Target, the SarA/SarZ/Rot-like helix-turn-helix domain-containing transcriptional regulator of Mammaliicoccus sciuri: MEVILTYESKRDIILQKIFESTNLKRTDIIILYLLKTNVDSKITLKKIREILFYIPPAEISMSLTKLHKKNYLAKTRASYDERTLIIDNIDFEKISYSIDICDDIIKSQLSIN

Starting minibinder, 90 residues: QSLYDRLMKAQLPFIDRLIKEYTGQGLSEKEAVDAATKVFMKHMKFMKDVYNAVKGNMTAAEQEEVEDALDAVKDDVAQVLEEKAEAASQ

Predicted complex (target, then binder):
Amino acid sequence: MEVILTYESKRDIILQKIFESTNLKRTDIIILYLLKTNVDSKITLKKIREILFYIPPAEISMSLTKLHKKNYLAKTRASYDERTLIIDNIDFEKISYSIDICDDIIKSQLSIN
Amino acid sequence: QSLYDRLMKAQLPFIDRLIKEYTGQGLSEKEAVDAATKVFMKHMKFMKDVYNAVKGNMTAAEQEEVEDALDAVKDDVAQVLEEKAEAASQ
Repeated sequence: MEVILTYESKRDIILQKIFESTNLKRTDIIILYLLKTNVDSKITLKKIREILFYIPPAEISMSLTKLHKKNYLAKTRASYDERTLIIDNIDFEKISYSIDICDDIIKSQLSIN
Repeated sequence: QSLYDRLMKAQLPFIDRLIKEYTGQGLSEKEAVDAATKVFMKHMKFMKDVYNAVKGNMTAAEQEEVEDALDAVKDDVAQVLEEKAEAASQ
């Protein structure tokens, strides 16, 4: 079975196992992968919404709230404009640890038997 | 619907009315959006203060739902206001 077909057949199980191990849902995981690959230490909500245009804005904002409460990041109003939300104090070590768990689960579920 | 949806449904017409009120007073579109932003931020603080005064009557799950919704609504309406200000500057 092609890797893509195997992933699609197991997606719900993979996401369930990730949630059990990390307490992270699908959108949380996507945002953490985005933050890991972003070379800047800061990123605006506007930019995150532009990159993740396929995710409803409400879902992005709710996920950022939860990630903040879990200490992956901070939310700060820009000094030049309080309307601008900046994602700051990104804990790249914590993100990498969580992503490694996600990667291990995905690899284990996609193994060929 | 969700508390987030109900709050957003109220906030978007509210900021639109503020902007119209200010432009009717002679402010430019950008000035009106800036003024509406200040009023909106104070309004969200007031809503948070009311919540904090009554949260003792709520379960932990109810508190989390309200806190998450208020936080996300503030962020999303602030983003709408930022977009309106950007459009007014072009």

The site on the target is rich in positive charge. Its helices supply Leu45, Lys46, Arg49 and a stretch from Pro57 to Lys69, its strands supply Lys75, Arg77 and Leu85, and a loop carries Glu82, Arg83 and Thr84. The binder lays helix 3 across this surface, with helix 2 beside the loop.

Every structure here is predicted, and every binding outcome is computed from those structures rather than measured. Each design mutates the incumbent, the best binder so far, and is compared with it. Residues below belong to the binder unless marked as the target's.

## Design 1

Describe how the Thr37→His + Asp68→Trp variant binds compared with the starting design.

Result: It is predicted to bind far more weakly. Thr37 in helix 2 originally hydrogen-bonds to target Arg83, and Asp68 in helix 3 forms salt bridges with target Lys66 and Lys69. The variant cannot be placed reliably on the target. Added bulk and lost charge are plausible causes, but neither mutation is isolated.

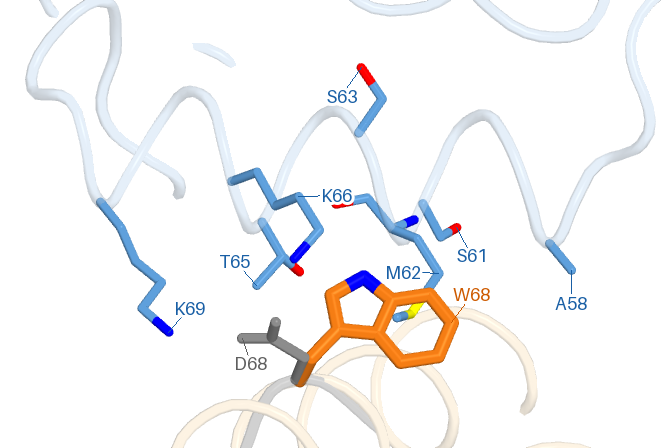
Asp68→Trp overlaid on the earlier pose near target Met62, Thr65, Lys66 and Lys69, with the old side chain gray, the new one orange and target residues blue. Dashes in these pictures mark polar contacts in a single prediction; the discussion ignores those that don't recur across predictions.

## Design 2

Would you expect Tyr4→Phe + Asp68→Gln to loosen the binder's hold?

Result: Yes, the modelled hold loosens greatly. Tyr4 in helix 1 originally rests against target Ala58; the variant has no dependable pose to compare. Phenylalanine keeps the ring, whereas glutamine removes the charge facing the target's lysines, making position 68 the likelier, though unproven, cause.

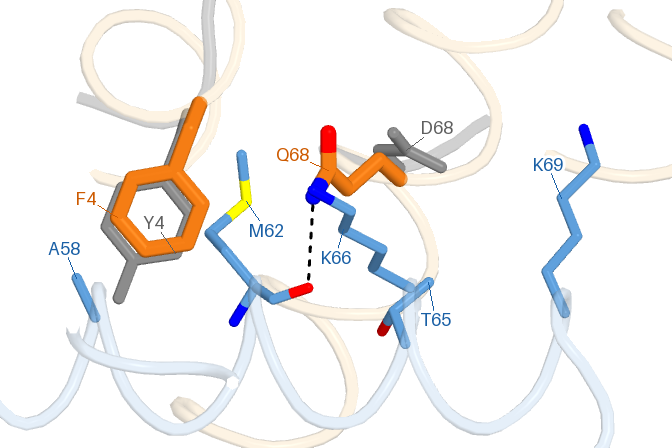
Asp68→Gln and Tyr4→Phe with target Ala58, Met62, Thr65, Lys66 and Lys69.

## Design 3

Say whether Met41→Phe + Gln79→Leu raises binding.

Result: It does in the prediction, and this becomes the incumbent. Phe41 keeps methionine's contact with target Glu82 and adds target Arg77. Where Gln79 meets only target Lys46, leucine also reaches target Leu45 and Arg49. Elsewhere, Lys38 gains a salt bridge to target Glu82. Both new side chains may exploit the nonpolar stems of the target's charged residues, though their contributions cannot be separated.

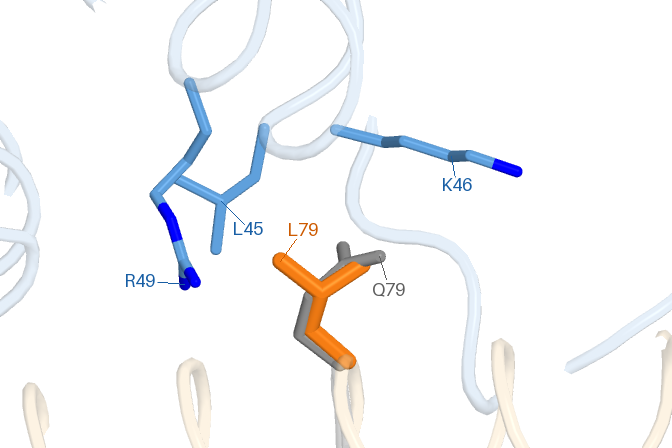
Gln79→Leu with target Leu45, Lys46 and Arg49.

## Design 4

Briefly: Phe41→Leu + Ala72→Gln and binding?

Result: The pair severely impairs predicted binding. Leu41 loses the ring's contact with target Arg77. Ala72 sits against target Ser61 and Met62; glutamine gives up the latter and hydrogen-bonds to target Thr65. Lys38 also loses its salt bridge. Poorer packing at 41, crowding at 72, or both may outweigh the new bond.

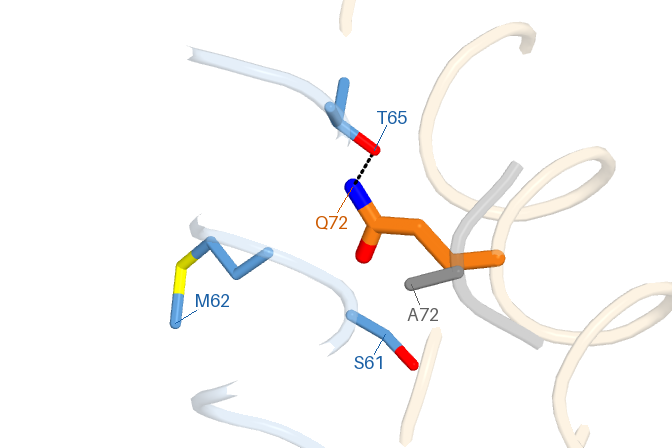
Ala72→Gln with target Ser61, Met62 and Thr65.

## Design 5

What does Pro13→Ala do to binding?

Result: It strengthens computed binding and is carried forward. Neither residue makes steady contact with the target, although Glu64 picks up a salt bridge to target Lys69. Proline disrupts helical hydrogen bonding, so alanine may help indirectly by steadying helix 1.

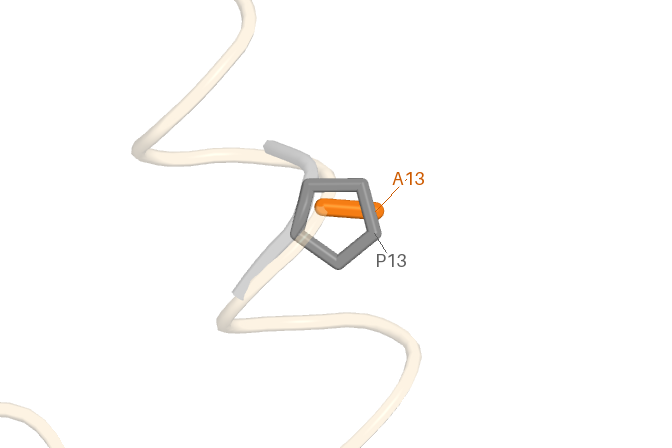
Pro13→Ala, with no target residue close enough to draw.

## Design 6

How does Asp49→Asn alter the way the binder recognises the target?

Result: Predicted recognition is essentially unchanged, and the incumbent stays. This helix 2 position has no lasting target contact in either form, which probably explains why its charge is dispensable.

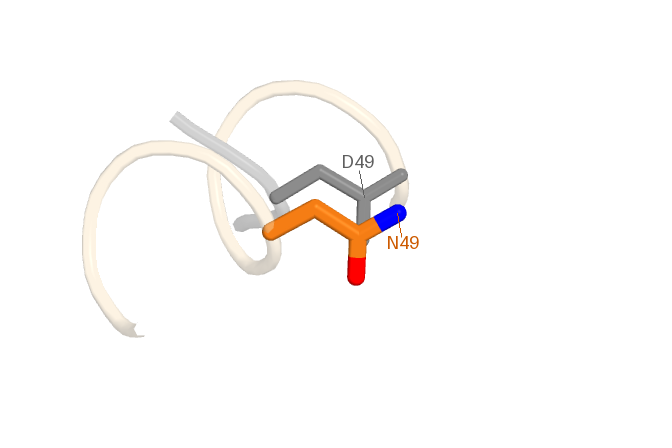
Asp49→Asn, with no target residue within drawing range.

## Design 7

Describe how the Glu82→Gln variant binds compared with the incumbent.

Result: It is predicted to bind more weakly. The binder's Glu82 lies against target Arg83 and Thr84 and hydrogen-bonds to the threonine. Glutamine retains only the arginine contact. Anchoring to the loop appears to be worth more than relieving any repulsion from nearby target Asp81.

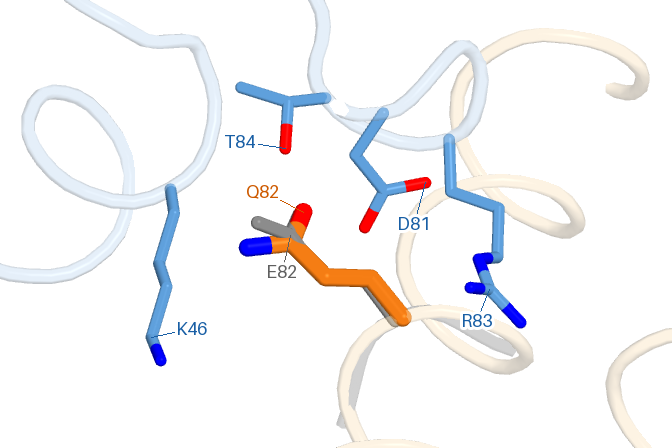
Binder Glu82→Gln with target Lys46, Asp81, Arg83 and Thr84.

## Design 8

Would you expect Asp75→Glu to loosen the binder's hold?

Result: Yes, the computed hold loosens sharply. Asp75 pairs with target Lys75 and Arg77 while touching target Leu85. Glutamate keeps the arginine and leucine but loses the lysine, and Asp68 stops packing against target Met62 and Thr65. With charge conserved, the extra methylene probably disturbs the fit along helix 3.

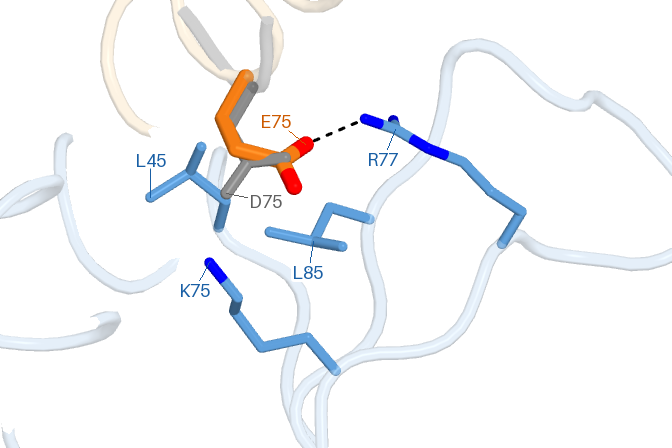
Asp75→Glu with target Leu45, Lys75, Arg77 and Leu85.

## Design 9

Say whether Tyr4→Ala raises binding.

Result: It doesn't; predicted binding is about flat, and Tyr4 stays. The ring's contact with target Ala58 disappears, and alanine only grazes target Met62. This helix 1 contact seems to contribute little.

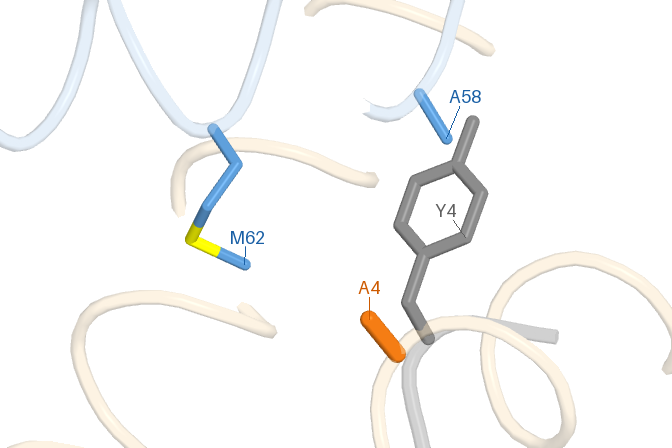
Tyr4→Ala with target Ala58 and Met62.

## Design 10

Briefly: Asp71→His and binding?

Result: It impairs modelled binding. Asp71 hydrogen-bonds to target Thr65 and forms a salt bridge with target Lys75. Histidine, larger and mostly neutral, still touches the threonine but makes neither bond, and Asp68 loses packing too. A compact carboxylate seems better suited to serving a hydroxyl and an amine together.

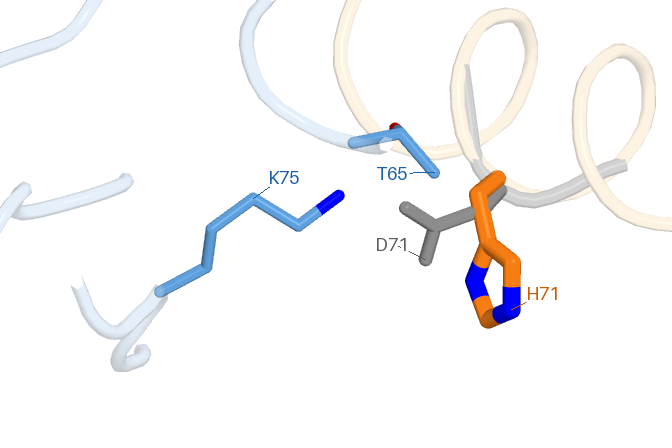
Asp71→His with target Thr65 and Lys75.

## Design 11

What does Lys74→Asp + Leu79→Gly do to binding?

Result: It greatly weakens predicted binding. Asp74 gains a salt bridge to target Arg77, which lysine only brushes. Gly79, however, gives up leucine's packing against target Leu45, Lys46 and Arg49. That loss, perhaps with glycine's tendency to loosen helices, probably overwhelms the new charge pair.

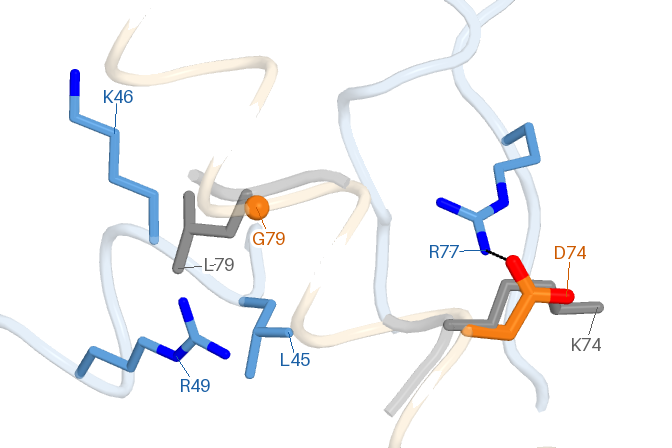
Leu79→Gly and Lys74→Asp with target Leu45, Lys46, Arg49 and Arg77.

## Design 12

How does Val50→Gln + Lys74→Glu alter recognition of the target?

Result: Predicted recognition improves, and both mutations join the incumbent. The contacts do not explain why: position 50 has no steady partner on the target, and position 74 only skims target Arg77 before and after. Swapping positive for negative charge near a basic surface may help, but neither mutation is tested alone.

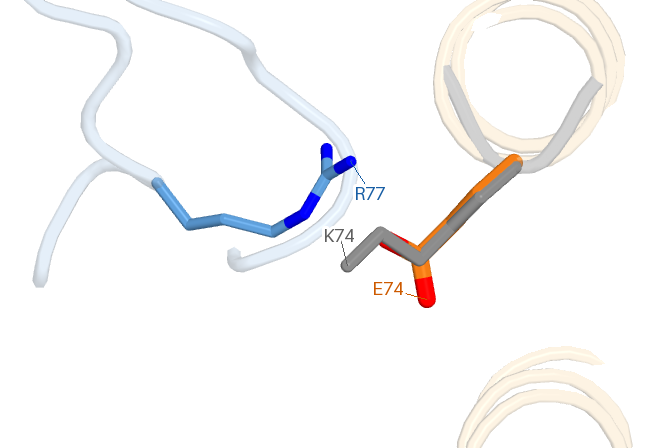
Lys74→Glu with target Arg77.

## Design 13

Describe how the Leu81→Phe variant binds compared with the incumbent.

Result: It is expected to bind about equally well, so Leu81 stays. Either side chain lies against target Arg83, suggesting that this position has room for a ring but gains nothing from it.

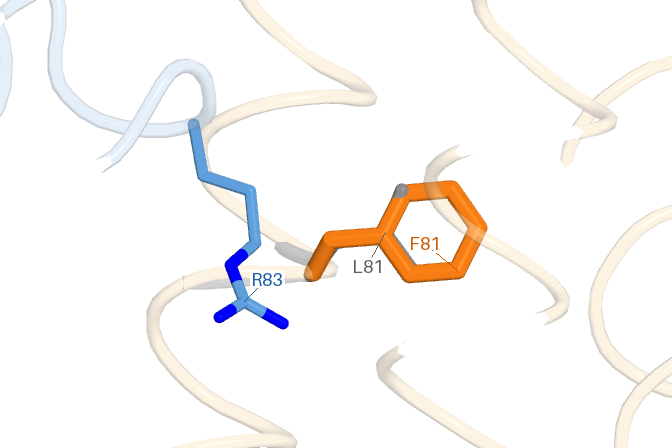
Leu81→Phe with target Arg83.

## Design 14

Would you expect Leu81→Lys to loosen the binder's hold?

Result: Yes, the predicted hold loosens. Unlike leucine, lysine scarcely meets target Arg83, and Thr37 loses its hydrogen bond to that arginine. Since phenylalanine is tolerated, the likely trouble is replacing a nonpolar surface with a like charge.

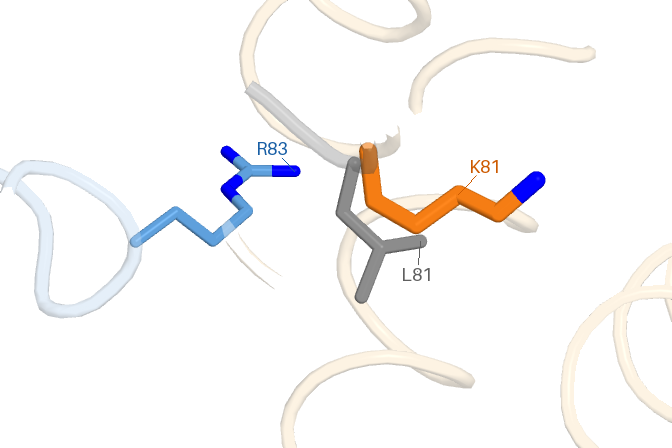
Leu81→Lys with target Arg83.

## Design 15

Say whether Lys38→His raises binding.

Result: It doesn't; computed binding is roughly level, and Lys38 stays. Its salt bridge to target Glu82 gives way to a glancing histidine contact. The bridge apparently adds little, as is common when water competes for the charges.

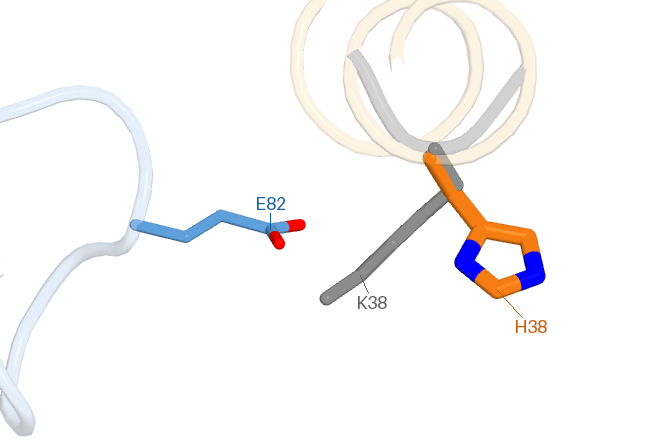
Lys38→His with target Glu82.

## Design 16

Briefly: Thr37→Tyr and binding?

Result: It impairs predicted binding. Threonine fits against target Glu82 and Arg83 and hydrogen-bonds to the arginine, while tyrosine keeps only the arginine packing. Its hydroxyl probably sits too far from the backbone to replace threonine's.

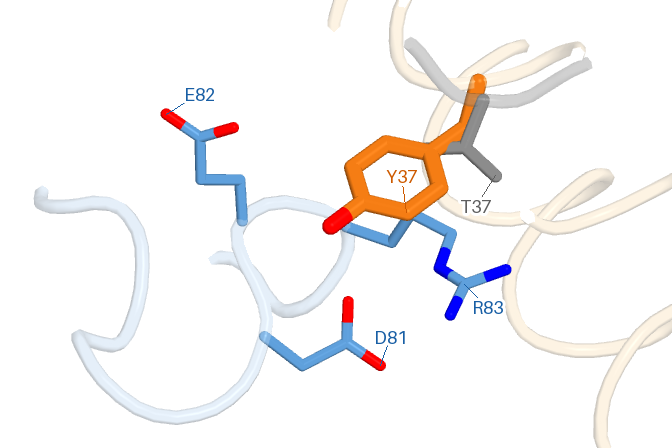
Thr37→Tyr with target Asp81, Glu82 and Arg83.

## Design 17

What does Ala85→Glu do to binding?

Result: Nothing notable; modelled binding holds steady, and Ala85 stays. Glutamate leans on target Arg83, which alanine hardly reaches, but forms no salt bridge. Simply bringing an acid near this arginine seems insufficient.

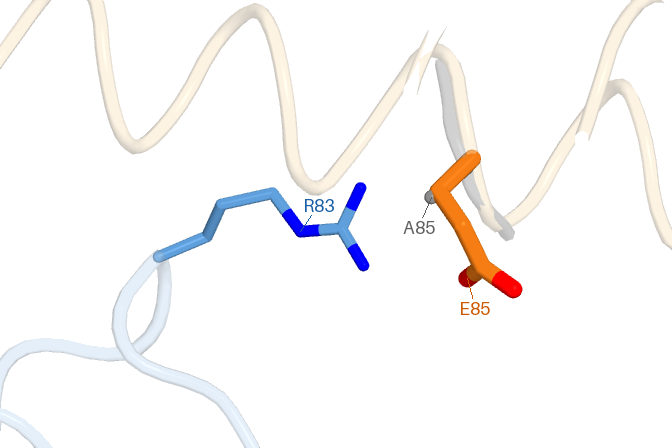
Ala85→Glu with target Arg83.

## Design 18

How does Met44→Phe + Val66→Ala alter recognition of the target?

Result: Predicted recognition is about the same, and the incumbent stands. Neither position, in helices 2 and 3 respectively, steadily contacts the target before or after, which is consistent with the lack of effect.

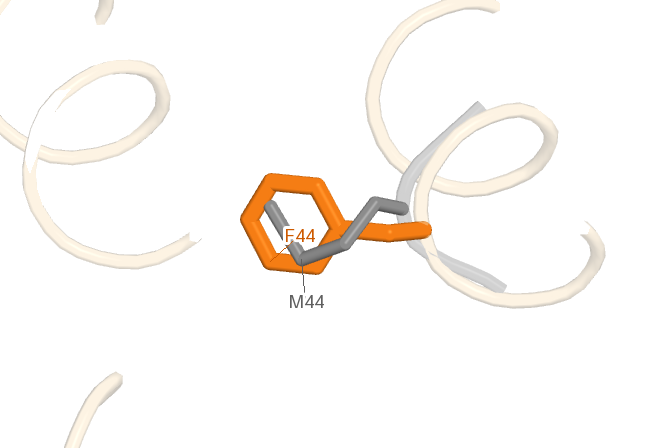
Met44→Phe, with no target residue near enough to show.

## Design 19

Describe how the Thr37→Glu + Leu79→Asp variant binds compared with the incumbent.

Result: It is predicted to bind far more weakly. No trustworthy pose emerges, so only the old contacts offer clues. Glutamate would replace Thr37's hydroxyl with a negative charge near target Glu82, and aspartate would remove Leu79's nonpolar contact with target Leu45, Lys46 and Arg49. Either or both could be responsible.

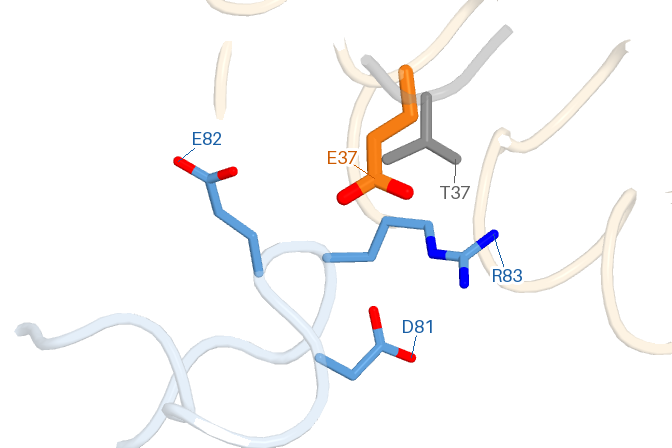
Thr37→Glu with target Asp81, Glu82 and Arg83.

## What the target wants

The best design overall is design 12, carrying Pro13→Ala + Met41→Phe + Val50→Gln + Lys74→Glu + Gln79→Leu. Its interface is confidently modelled, and its predicted binding is far better than the starting design's.

Final sequence: QSLYDRLMKAQLAFIDRLIKEYTGQGLSEKEAVDAATKVFFKHMKFMKDQYNAVKGNMTAAEQEEVEDALDAVEDDVALVLEEKAEAASQ

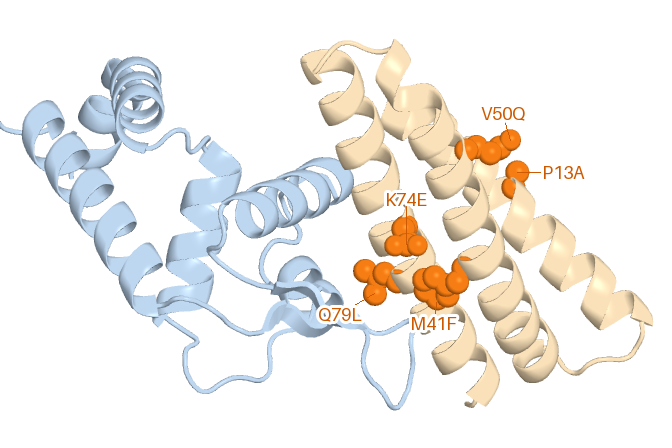
The final complex, with the target pale blue, the binder pale orange and side chains that differ from the start as orange spheres.

The predictions favor an acidic helix 3 with precisely placed carboxylates: Asp71 for target Thr65 and Lys75, Asp75 for target Lys75 and Arg77, and Glu82 for target Thr84. Around target Arg83, they favor the small, hydrogen-bonding Thr37 and a nonpolar leucine or phenylalanine at 81. Away from the interface, they prefer alanine to proline at 13.

Paired mutations give less certain support to Leu79 against target Leu45, Lys46 and Arg49, an aromatic Phe41 against target Arg77, Asp68 near target Lys69, a small Ala72, and Glu74 together with Gln50. The substitutions tried at 4, 38, 44, 49, 66 and 85 make little computed difference.

The predictions argue against lengthening Asp75, replacing the acids at 71 or 82 with neutral residues, adding bulk at 37 or placing positive charge at 81. More tentatively, they also argue against removing the charge at 68 or the nonpolar side chain at 79.